Scientist: The target is a DUF5615 domain-containing protein: MELILDECIAESTRLVLKEAGFKIVNVEDILNSGIEDEKIFEYSANQKIPIITHDRGFGILYHFSKIKPPTIIILQVLSPHPEATNKLLIKFLTHFDLDKPQNYDKLIIISKTNIRIRSK

The starting binder is a nanobody: QVQLQESGGGLVQAGGSLRLSCAASEHTSSIVAMGWFRQAPGKEREFVAAILRIFGLIYYADSVKGRFTISRDNAKRTQYLQMSSLKPEDTAVYYCAAWRGLSGTLGPEKVDYWGQGTQVTVSS

Backbone model:
């Protein structure tokens, strides 16, 4: 299963996702231009590849874009210690099937204490 | 294809214990989780337990929680299911399972490799 990660995602988070069997898509290799959030969003939506990011701007794209959105996971890290967030992310992914059609278009917000799932 | 080989099944009295083992033949670096399912006659294959490589996270079905313990020996490429306080309703064929990815629940439809199964029979 493929995932698109924001450049600001911690290296430890990249490693645990790779160790969990996810393939990290490098959008710089695919899009060939200065990458704007809208282009990453459109690519993700067209390919049905979820985005993991710290950037709340993807929440705005999720709600206001005219295209059917992809699944977006926003990590709200309030601390420089990603370890608790990494474990919570992996726990979530063992219970939420990103590969099911009904789960291709969710906005998921992961904070230190909870997980919220929204539909458009 | 990776081969999974179960052992340790057999006949045991109610209240007794058994330890199941599952050895992987080779190339387990792509395996991210290993676990057990069981199937009683006339029933669907059901989840029993799983252990993840990452963080050592462990999951049990409610029906076995507190009685069964899953563990892993990475050096031997082997996982174990220690079964205690066995009941007649634990009678089933037990299947070793392995997953290459966590893109969903640890359901049987996501299993990449199955063992052949080992019979566990609990007599009253």
């Amino acid at each position: 299963m493929e995932l698109i990660l924001d450049e600001c995602i911690a290296e430890s988070t990249r490693l645990v996702l790779k160790e969990a069997g996810f393939k990290i898509v490098n959008v710089e290799d695919i899009l060939n231009s200065g990458i704007e959030d809208e282009k990453i969003f459109e690519y993700s939506a067209n390919q049905k590849i979820p985005i993991i990011t710290h950037d709340r701007g993807f929440g705005i794209l999720y709600h206001f874009s005219k295209i059917k959105p992809p699944t977006i996971i926003i990590l709200q890290v309030l601390s420089p210690h990603p370890e608790a967030t990494n474990k919570l992310l992996i726990k979530f992914l063992t219970h939420f099937d990103l590969d099911k059609p009904q789960n291709y278009d969710k906005l998921i917000i992961i904070s230190k204490t909870n997980i919220r799932i929204r539909s458009k | 294809q990776v081969q999974l080989q179960e052992s340790g099944g057999g006949l045991v009295q109610a209240g007794g214990s058994l330890r199941l083992s599952c050895a992987a033949s080779e190339h387990t670096s792509s395996i991210v989780a290993m676990g057990w399912f069981r199937q009683a006659p006339g029933k669907e294959r059901e989840f029993v337990a799983a252990i993840l490589r990452i963080f050592g996270l462990i999951y049990y079905a409610d029906s076995v929680k507190g009685r069964f313990t899953i563990s892993r020996d990475n050096a031997k490429r082997t996982q174990y299911l220690q079964m205690s306080s066995l009941k007649p309703e634990d009678t089933a064929v037990y299947y070793c399972a392995a997953w290459r990815g966590l893109s969903g629940t640890l359901g049987p439809e996501k299993v990449d490799y199955w063992g052949q199964g080992t019979q566990v029979t609990v007599s009253s």

How does it sit?

Colleague: All structures here, and all gains, losses and ties, are computed rather than measured. Numbering is sequential along each chain, without an antibody scheme. The binder's CDR2 loop lies across target helices around Val16 and Ile90, while CDR1 touches target Ala20. CDR3 hydrogen-bonds to the target's backbone and reaches its acidic Asp97 and Asp99. This design is the baseline, and substitutions carry forward only when a variant improves on the current baseline.

Scientist: Binder Thr105 rests against target His95. What does T105Q do?

Colleague: Predicted binding is about the same. Glutamine only grazes the target, and a new hydrogen bond from binder Ser103 to target Asp99 may compensate.

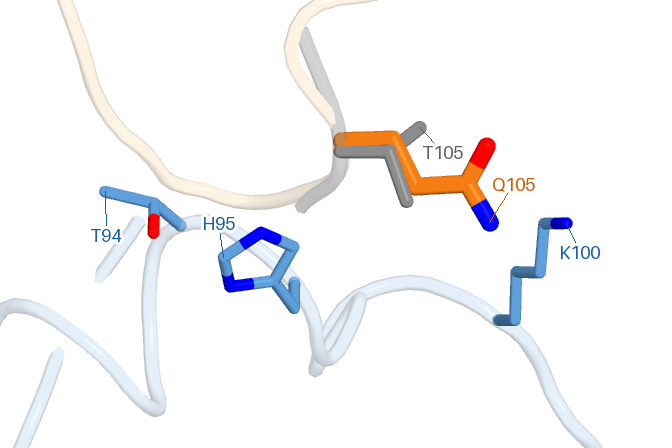
T105Q, with the old side chain gray, the new one orange, and target Thr94, His95 and Lys100 blue. In every panel, a dashed line is a polar contact in that particular model; the text goes by what most predictions agree on, which may be fewer bonds.

Scientist: And Y59Q with G104K? Binder Tyr59 hydrogen-bonds to target Thr94 and lies against it and His95, while binder Gly104 skims target Leu93 through Asp97.

Colleague: That variant is predicted to bind worse. Glutamine keeps the hydrogen bond without the ring's packing, and the new lysine makes little contact. Binder Lys110 also loses its salt bridges. Either substitution could be responsible.

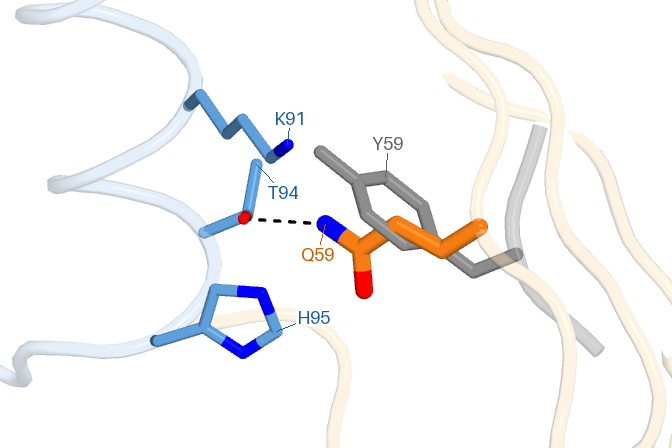
Y59Q with target Lys91, Thr94 and His95.

Scientist: Binder Phe55 sits against target Asn86, Lys87 and Ile90. What about F55Y?

Colleague: The prediction hardly moves. Tyrosine gains a hydrogen bond to target Glu83 but leaves Ile90, plausibly an even trade.

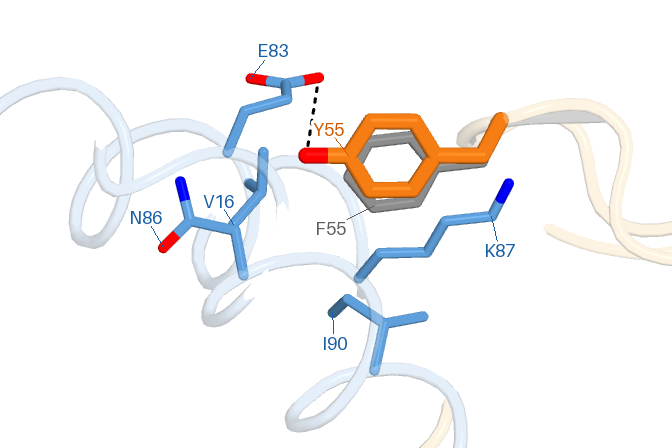
F55Y with target Glu83, Asn86, Lys87 and Ile90.

Scientist: How about L106F with K110R? Binder Leu106 brushes target Thr94, and binder Lys110 pairs with target Asp97 and Asp99.

Colleague: It is expected to bind about equally well. Arginine preserves the salt bridges, and phenylalanine's added packing on Thr94 may be offset by binder Thr105 leaving target His95.

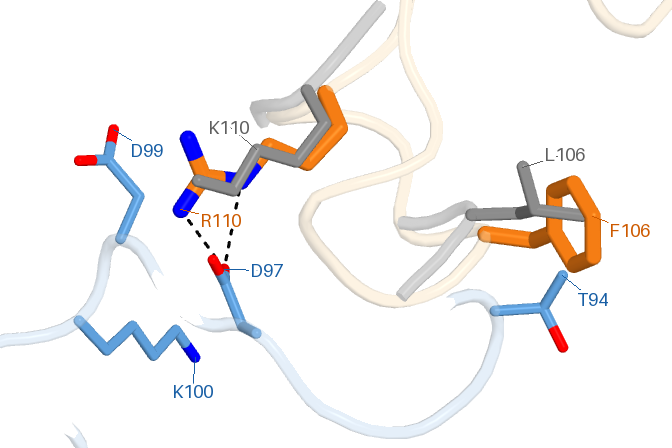
K110R and L106F with target Thr94, Asp97 and Asp99.

Scientist: What of F55H with S103N? Binder Phe55 covers the target's Ile90 patch; binder Ser103 touches target Met1 and bonds backbone to backbone with Leu98.

Colleague: Predicted binding is worse. Asparagine hydrogen-bonds to target Asp97, Leu98 and Asp99, but histidine abandons the patch and binder Lys110 loses target Asp99. Those losses may outweigh the new bonds.

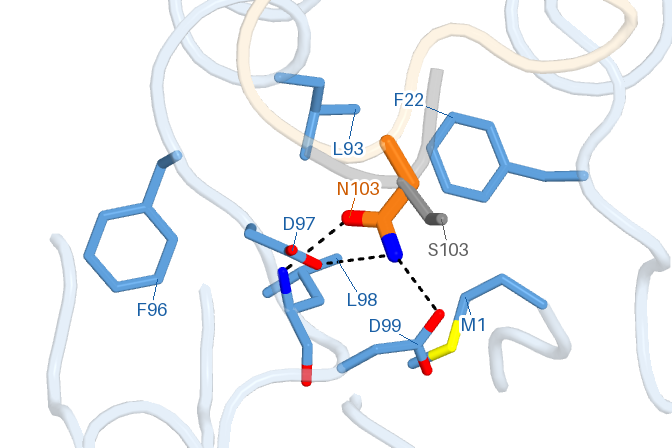
S103N with target Phe22, Asp97, Leu98 and Asp99.

Scientist: And L57I with G104T? Binder Leu57 leans on target Lys87 and Lys91, while binder Gly104 makes only glancing contact.

Colleague: This pair is predicted to bind worse. Isoleucine keeps leucine's partners, threonine adds little, and binder Lys110 loses its bridge to target Asp99. I suspect the glycine replacement, though it isn't isolated here.

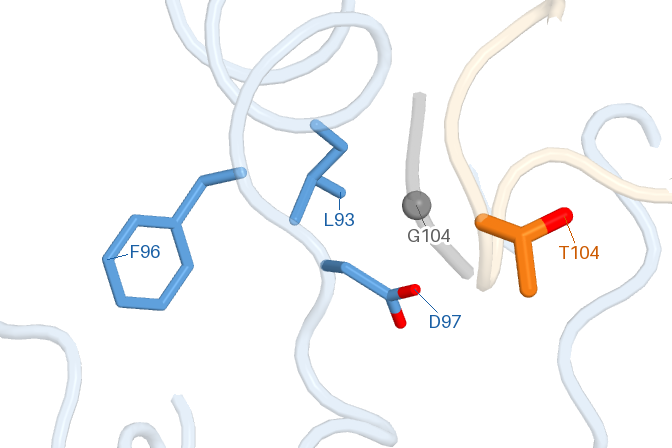
G104T with target Leu93, Phe96 and Asp97.

Scientist: Binder Leu52 contacts target Thr94, and binder Ile54 contacts target Val16, Glu19 and Ala20. What do L52D and I54V do?

Colleague: Together they worsen predicted binding. Valine keeps the same partners, but aspartate loses Thr94 and merely grazes target Ile90. A charge beside that nonpolar surface is probably costly.

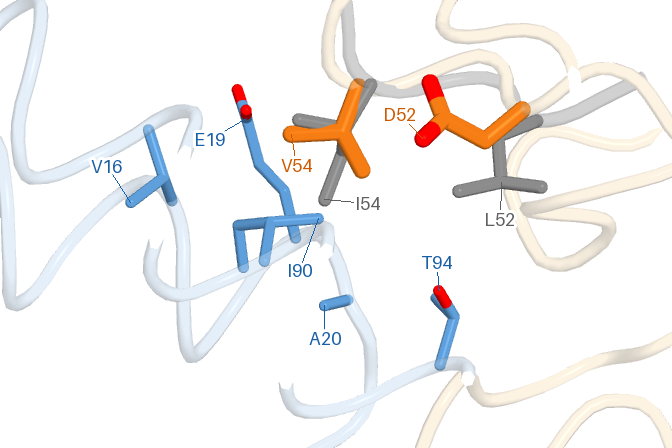
I54V and L52D with target Val16, Glu19, Ala20, Ile90 and Thr94.

Scientist: Suppose I54V comes with L102V instead. Binder Leu102 touches target Ala20, Phe22 and Thr94, with a backbone bond to Ala20.

Colleague: That is predicted to bind better, so both substitutions enter the baseline. Binder Val54 packs against just target Val16, and binder Val102 keeps its hold on target Ala20. Binder Tyr59 loses its hydrogen bond, but binder Ser103 and Gly104 gain bonds to the target's backbone at Leu98 and Leu93, respectively. Smaller side chains may let CDR3 settle more snugly, though neither substitution can take sole credit.

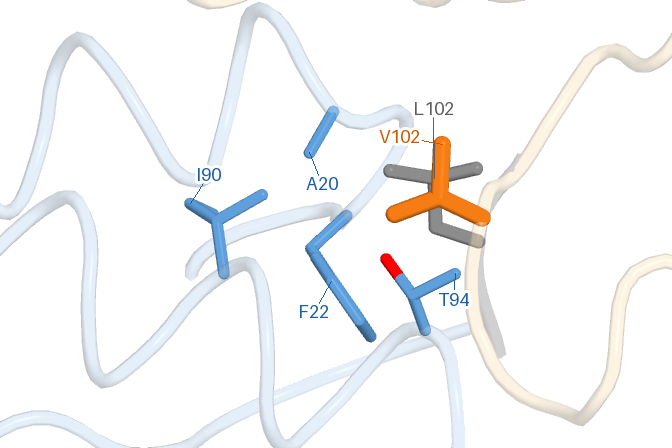
L102V with target Ala20, Phe22, Ile90 and Thr94.

Scientist: What about Y59W with R100H? Binder Tyr59 still lies against target Thr94 and His95; binder Arg100 grazes target Ala20 and Gly21.

Colleague: Worse binding is predicted. Histidine stays peripheral, while tryptophan trades target Thr94 for Lys91, and binder Leu106 loses its packing on target Thr94. The larger ring may fit poorly.

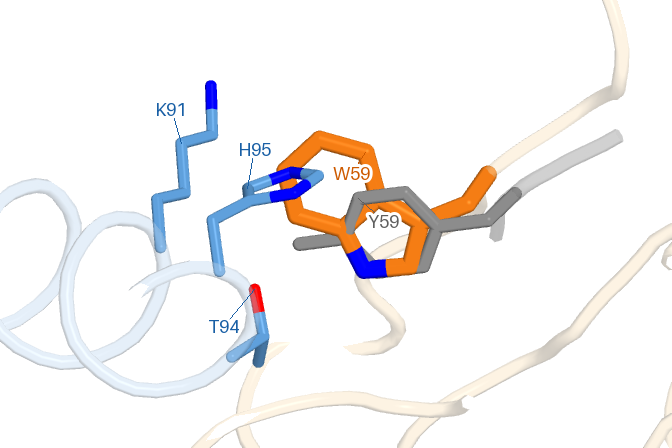
Y59W with target Lys91, Thr94 and His95.

Scientist: And Y59R at that tyrosine, with T105V? Binder Thr105 now shares a backbone bond with target Thr94.

Colleague: The variant is predicted to bind worse. Arginine hydrogen-bonds to target Thr94 and His95, but the backbone bonds from binder positions 102 and 105 disappear, suggesting a less well seated CDR3.

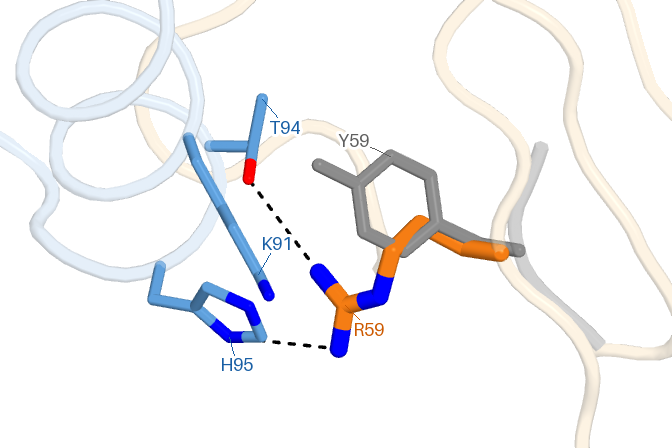
Y59R with target Lys91, Thr94 and His95.

Scientist: What if that tyrosine alone changes, as Y59H?

Colleague: Predicted binding is far worse. Histidine scarcely reaches target Thr94 and His95, and binder Leu106 also loses its packing. The smaller, more polar ring apparently cannot cover this surface as tyrosine does.

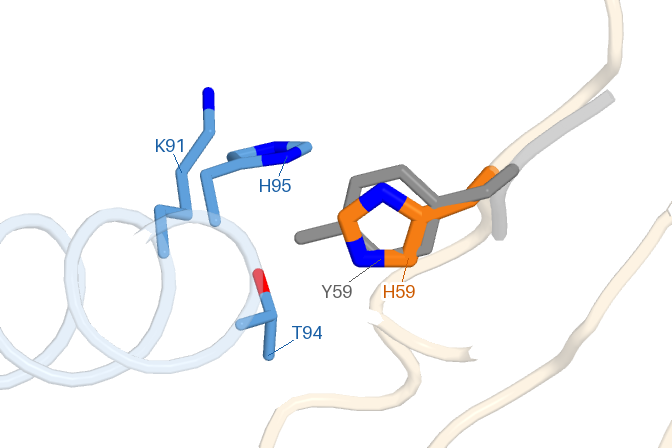
Y59H with target Lys91, Thr94 and His95.

Scientist: Binder Gly107 has no consistent target contact. What does G107R do?

Colleague: It is predicted to bind better and joins the baseline. Arginine forms a salt bridge with target Asp97 and lies against it and Lys100, while binder Tyr59 regains its hydrogen bond. These gains probably outweigh repulsion from the nearby target lysine.

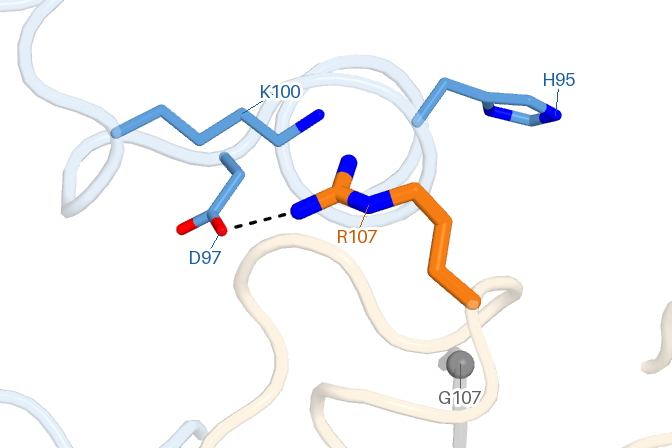
G107R with target His95, Asp97 and Lys100.

Scientist: Binder Gly104 has its backbone bond to target Leu93. How does G104H fare?

Colleague: Worse, by the prediction. That bond goes, as do binder Ser103's bonds to the target backbone at Phe96 and Leu98. Histidine only brushes target Asp97 and Asp99, so its bulk may distort the loop for little return.

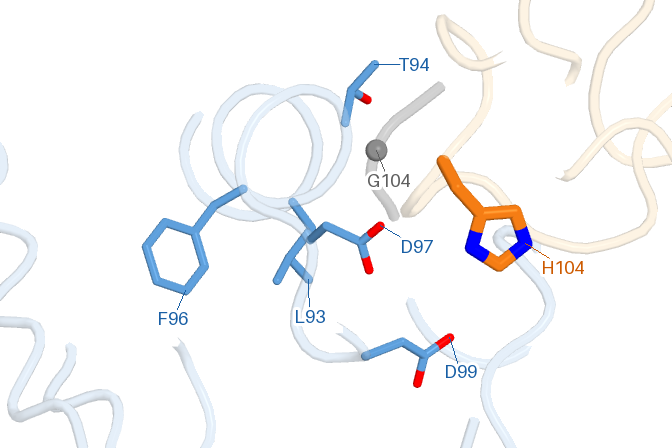
G104H with target Leu93, Phe96, Asp97 and Asp99.

Scientist: And G104T alone, at the same glycine?

Colleague: It is predicted to bind far worse. Threonine lands on target Ala20 and Phe22 rather than Leu93, and binder Val102 loses its hold on target Ala20. The loop seems to need glycine's small size or flexibility to stay in place.

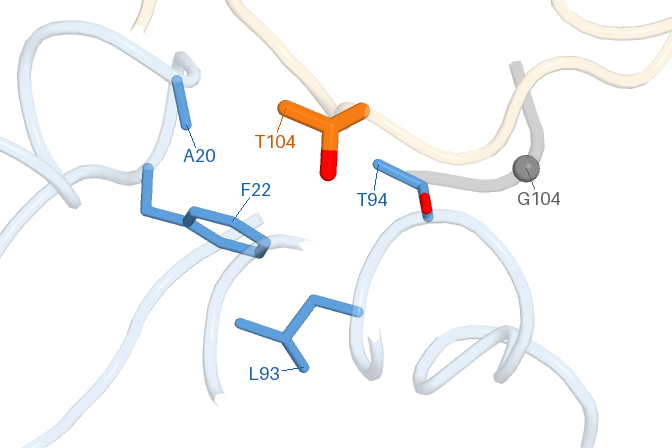
G104T with target Ala20, Phe22 and Leu93, the old binder overlaid on the new pose.

Scientist: What about F55L with K110P? Binder Phe55 now touches target Val16, Asn86, Lys87 and Ile90; binder Lys110 bridges target Asp97 and Asp99.

Colleague: Much worse binding is expected. Leucine keeps phenylalanine's partners, but proline loses the salt bridges. Its lack of charge and rigid backbone are the likelier cause, though leucine may contribute.

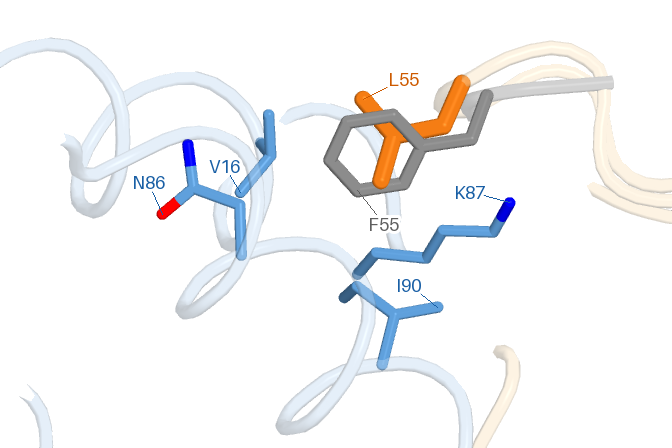
F55L with target Val16, Asn86, Lys87 and Ile90.

Scientist: Binder Arg53 bonds to target Glu19's backbone, and binder Tyr59 holds target Thr94 and His95. What of R53K with Y59R?

Colleague: The pair is predicted to bind worse. Lysine touches Glu19 without the hydrogen bond, and the new arginine moves beside target Lys91, where like charges may repel.

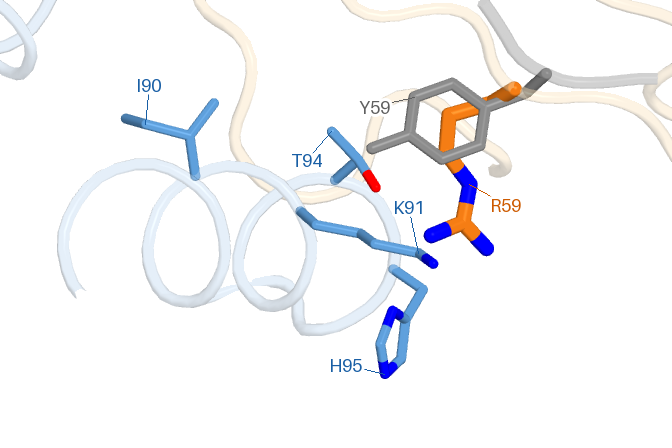
Y59R with target Ile90, Lys91, Thr94 and His95.

Scientist: And V54T with F55T? Binder Val54 and Phe55 both cover target Val16 and Ile90.

Colleague: Predicted binding comes out far worse. The binder cannot be placed reliably, so contacts offer no explanation. Small polar side chains plausibly remove a hydrophobic anchor.

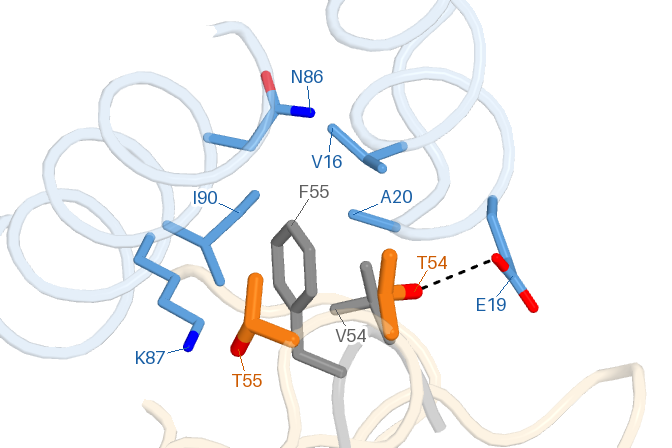
F55T and V54T with target Val16, Glu19, Lys87 and Ile90.

Scientist: How about I31A with R107T? Binder Ile31 has no stable target partner, while binder Arg107 meets target Asp97 and Lys100.

Colleague: This variant is predicted to bind far worse. Neither new residue engages the target steadily, and binder Leu57 leaves target Ile90. Losing arginine's salt bridge probably matters, though an indirect effect of I31A remains possible.

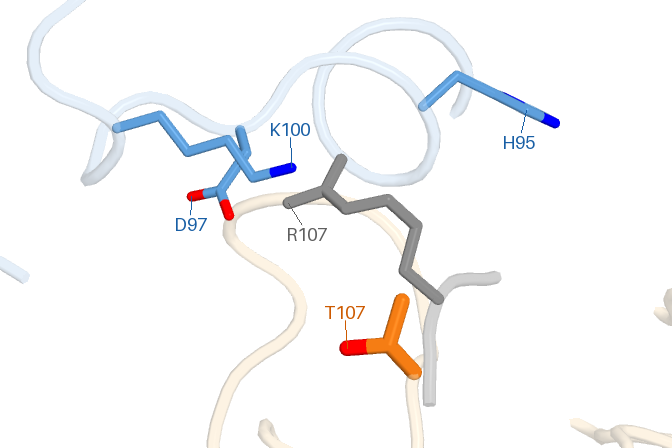
R107T with target His95, Asp97 and Lys100.

Scientist: Which design is best overall?

Colleague: The one carrying I54V, L102V and G107R: QVQLQESGGGLVQAGGSLRLSCAASEHTSSIVAMGWFRQAPGKEREFVAAILRVFGLIYYADSVKGRFTISRDNAKRTQYLQMSSLKPEDTAVYYCAAWRGVSGTLRPEKVDYWGQGTQVTVSS

It is predicted to bind far better than the start, with moderate confidence in the modelled interface.

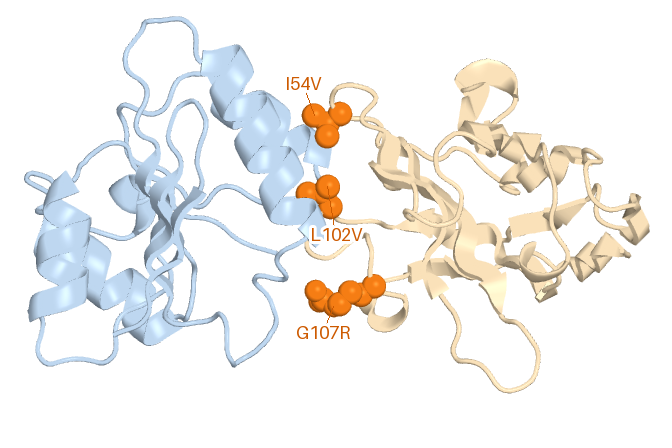
The final complex, target pale blue and binder pale orange, with side chains that differ from the start as orange spheres.

Scientist: So what does this target want from a binder?

Colleague: The predictions favor nonpolar cover for the target's helices around Val16, Ile90 and Thr94, supplied by binder Leu52, Val54, Phe55 and Leu57, with tyrosine tolerated at 55. Binder position 59 favors tyrosine, which both packs and hydrogen-bonds; every variant replacing it is predicted to bind worse.

In CDR3, they favor compact residues, with binder Val102, Ser103, Gly104 and Thr105 bonding to the target's backbone. Positive side chains at binder positions 107 and 110 then meet the acidic patch of target Asp97 and Asp99, with lysine or arginine serving at 110.

On the binder, they argue against bulk at 104 and, less directly because those substitutions come in pairs, against charge at 52, small polar residues at 54 and 55, and removing the positive charge at 107 or 110.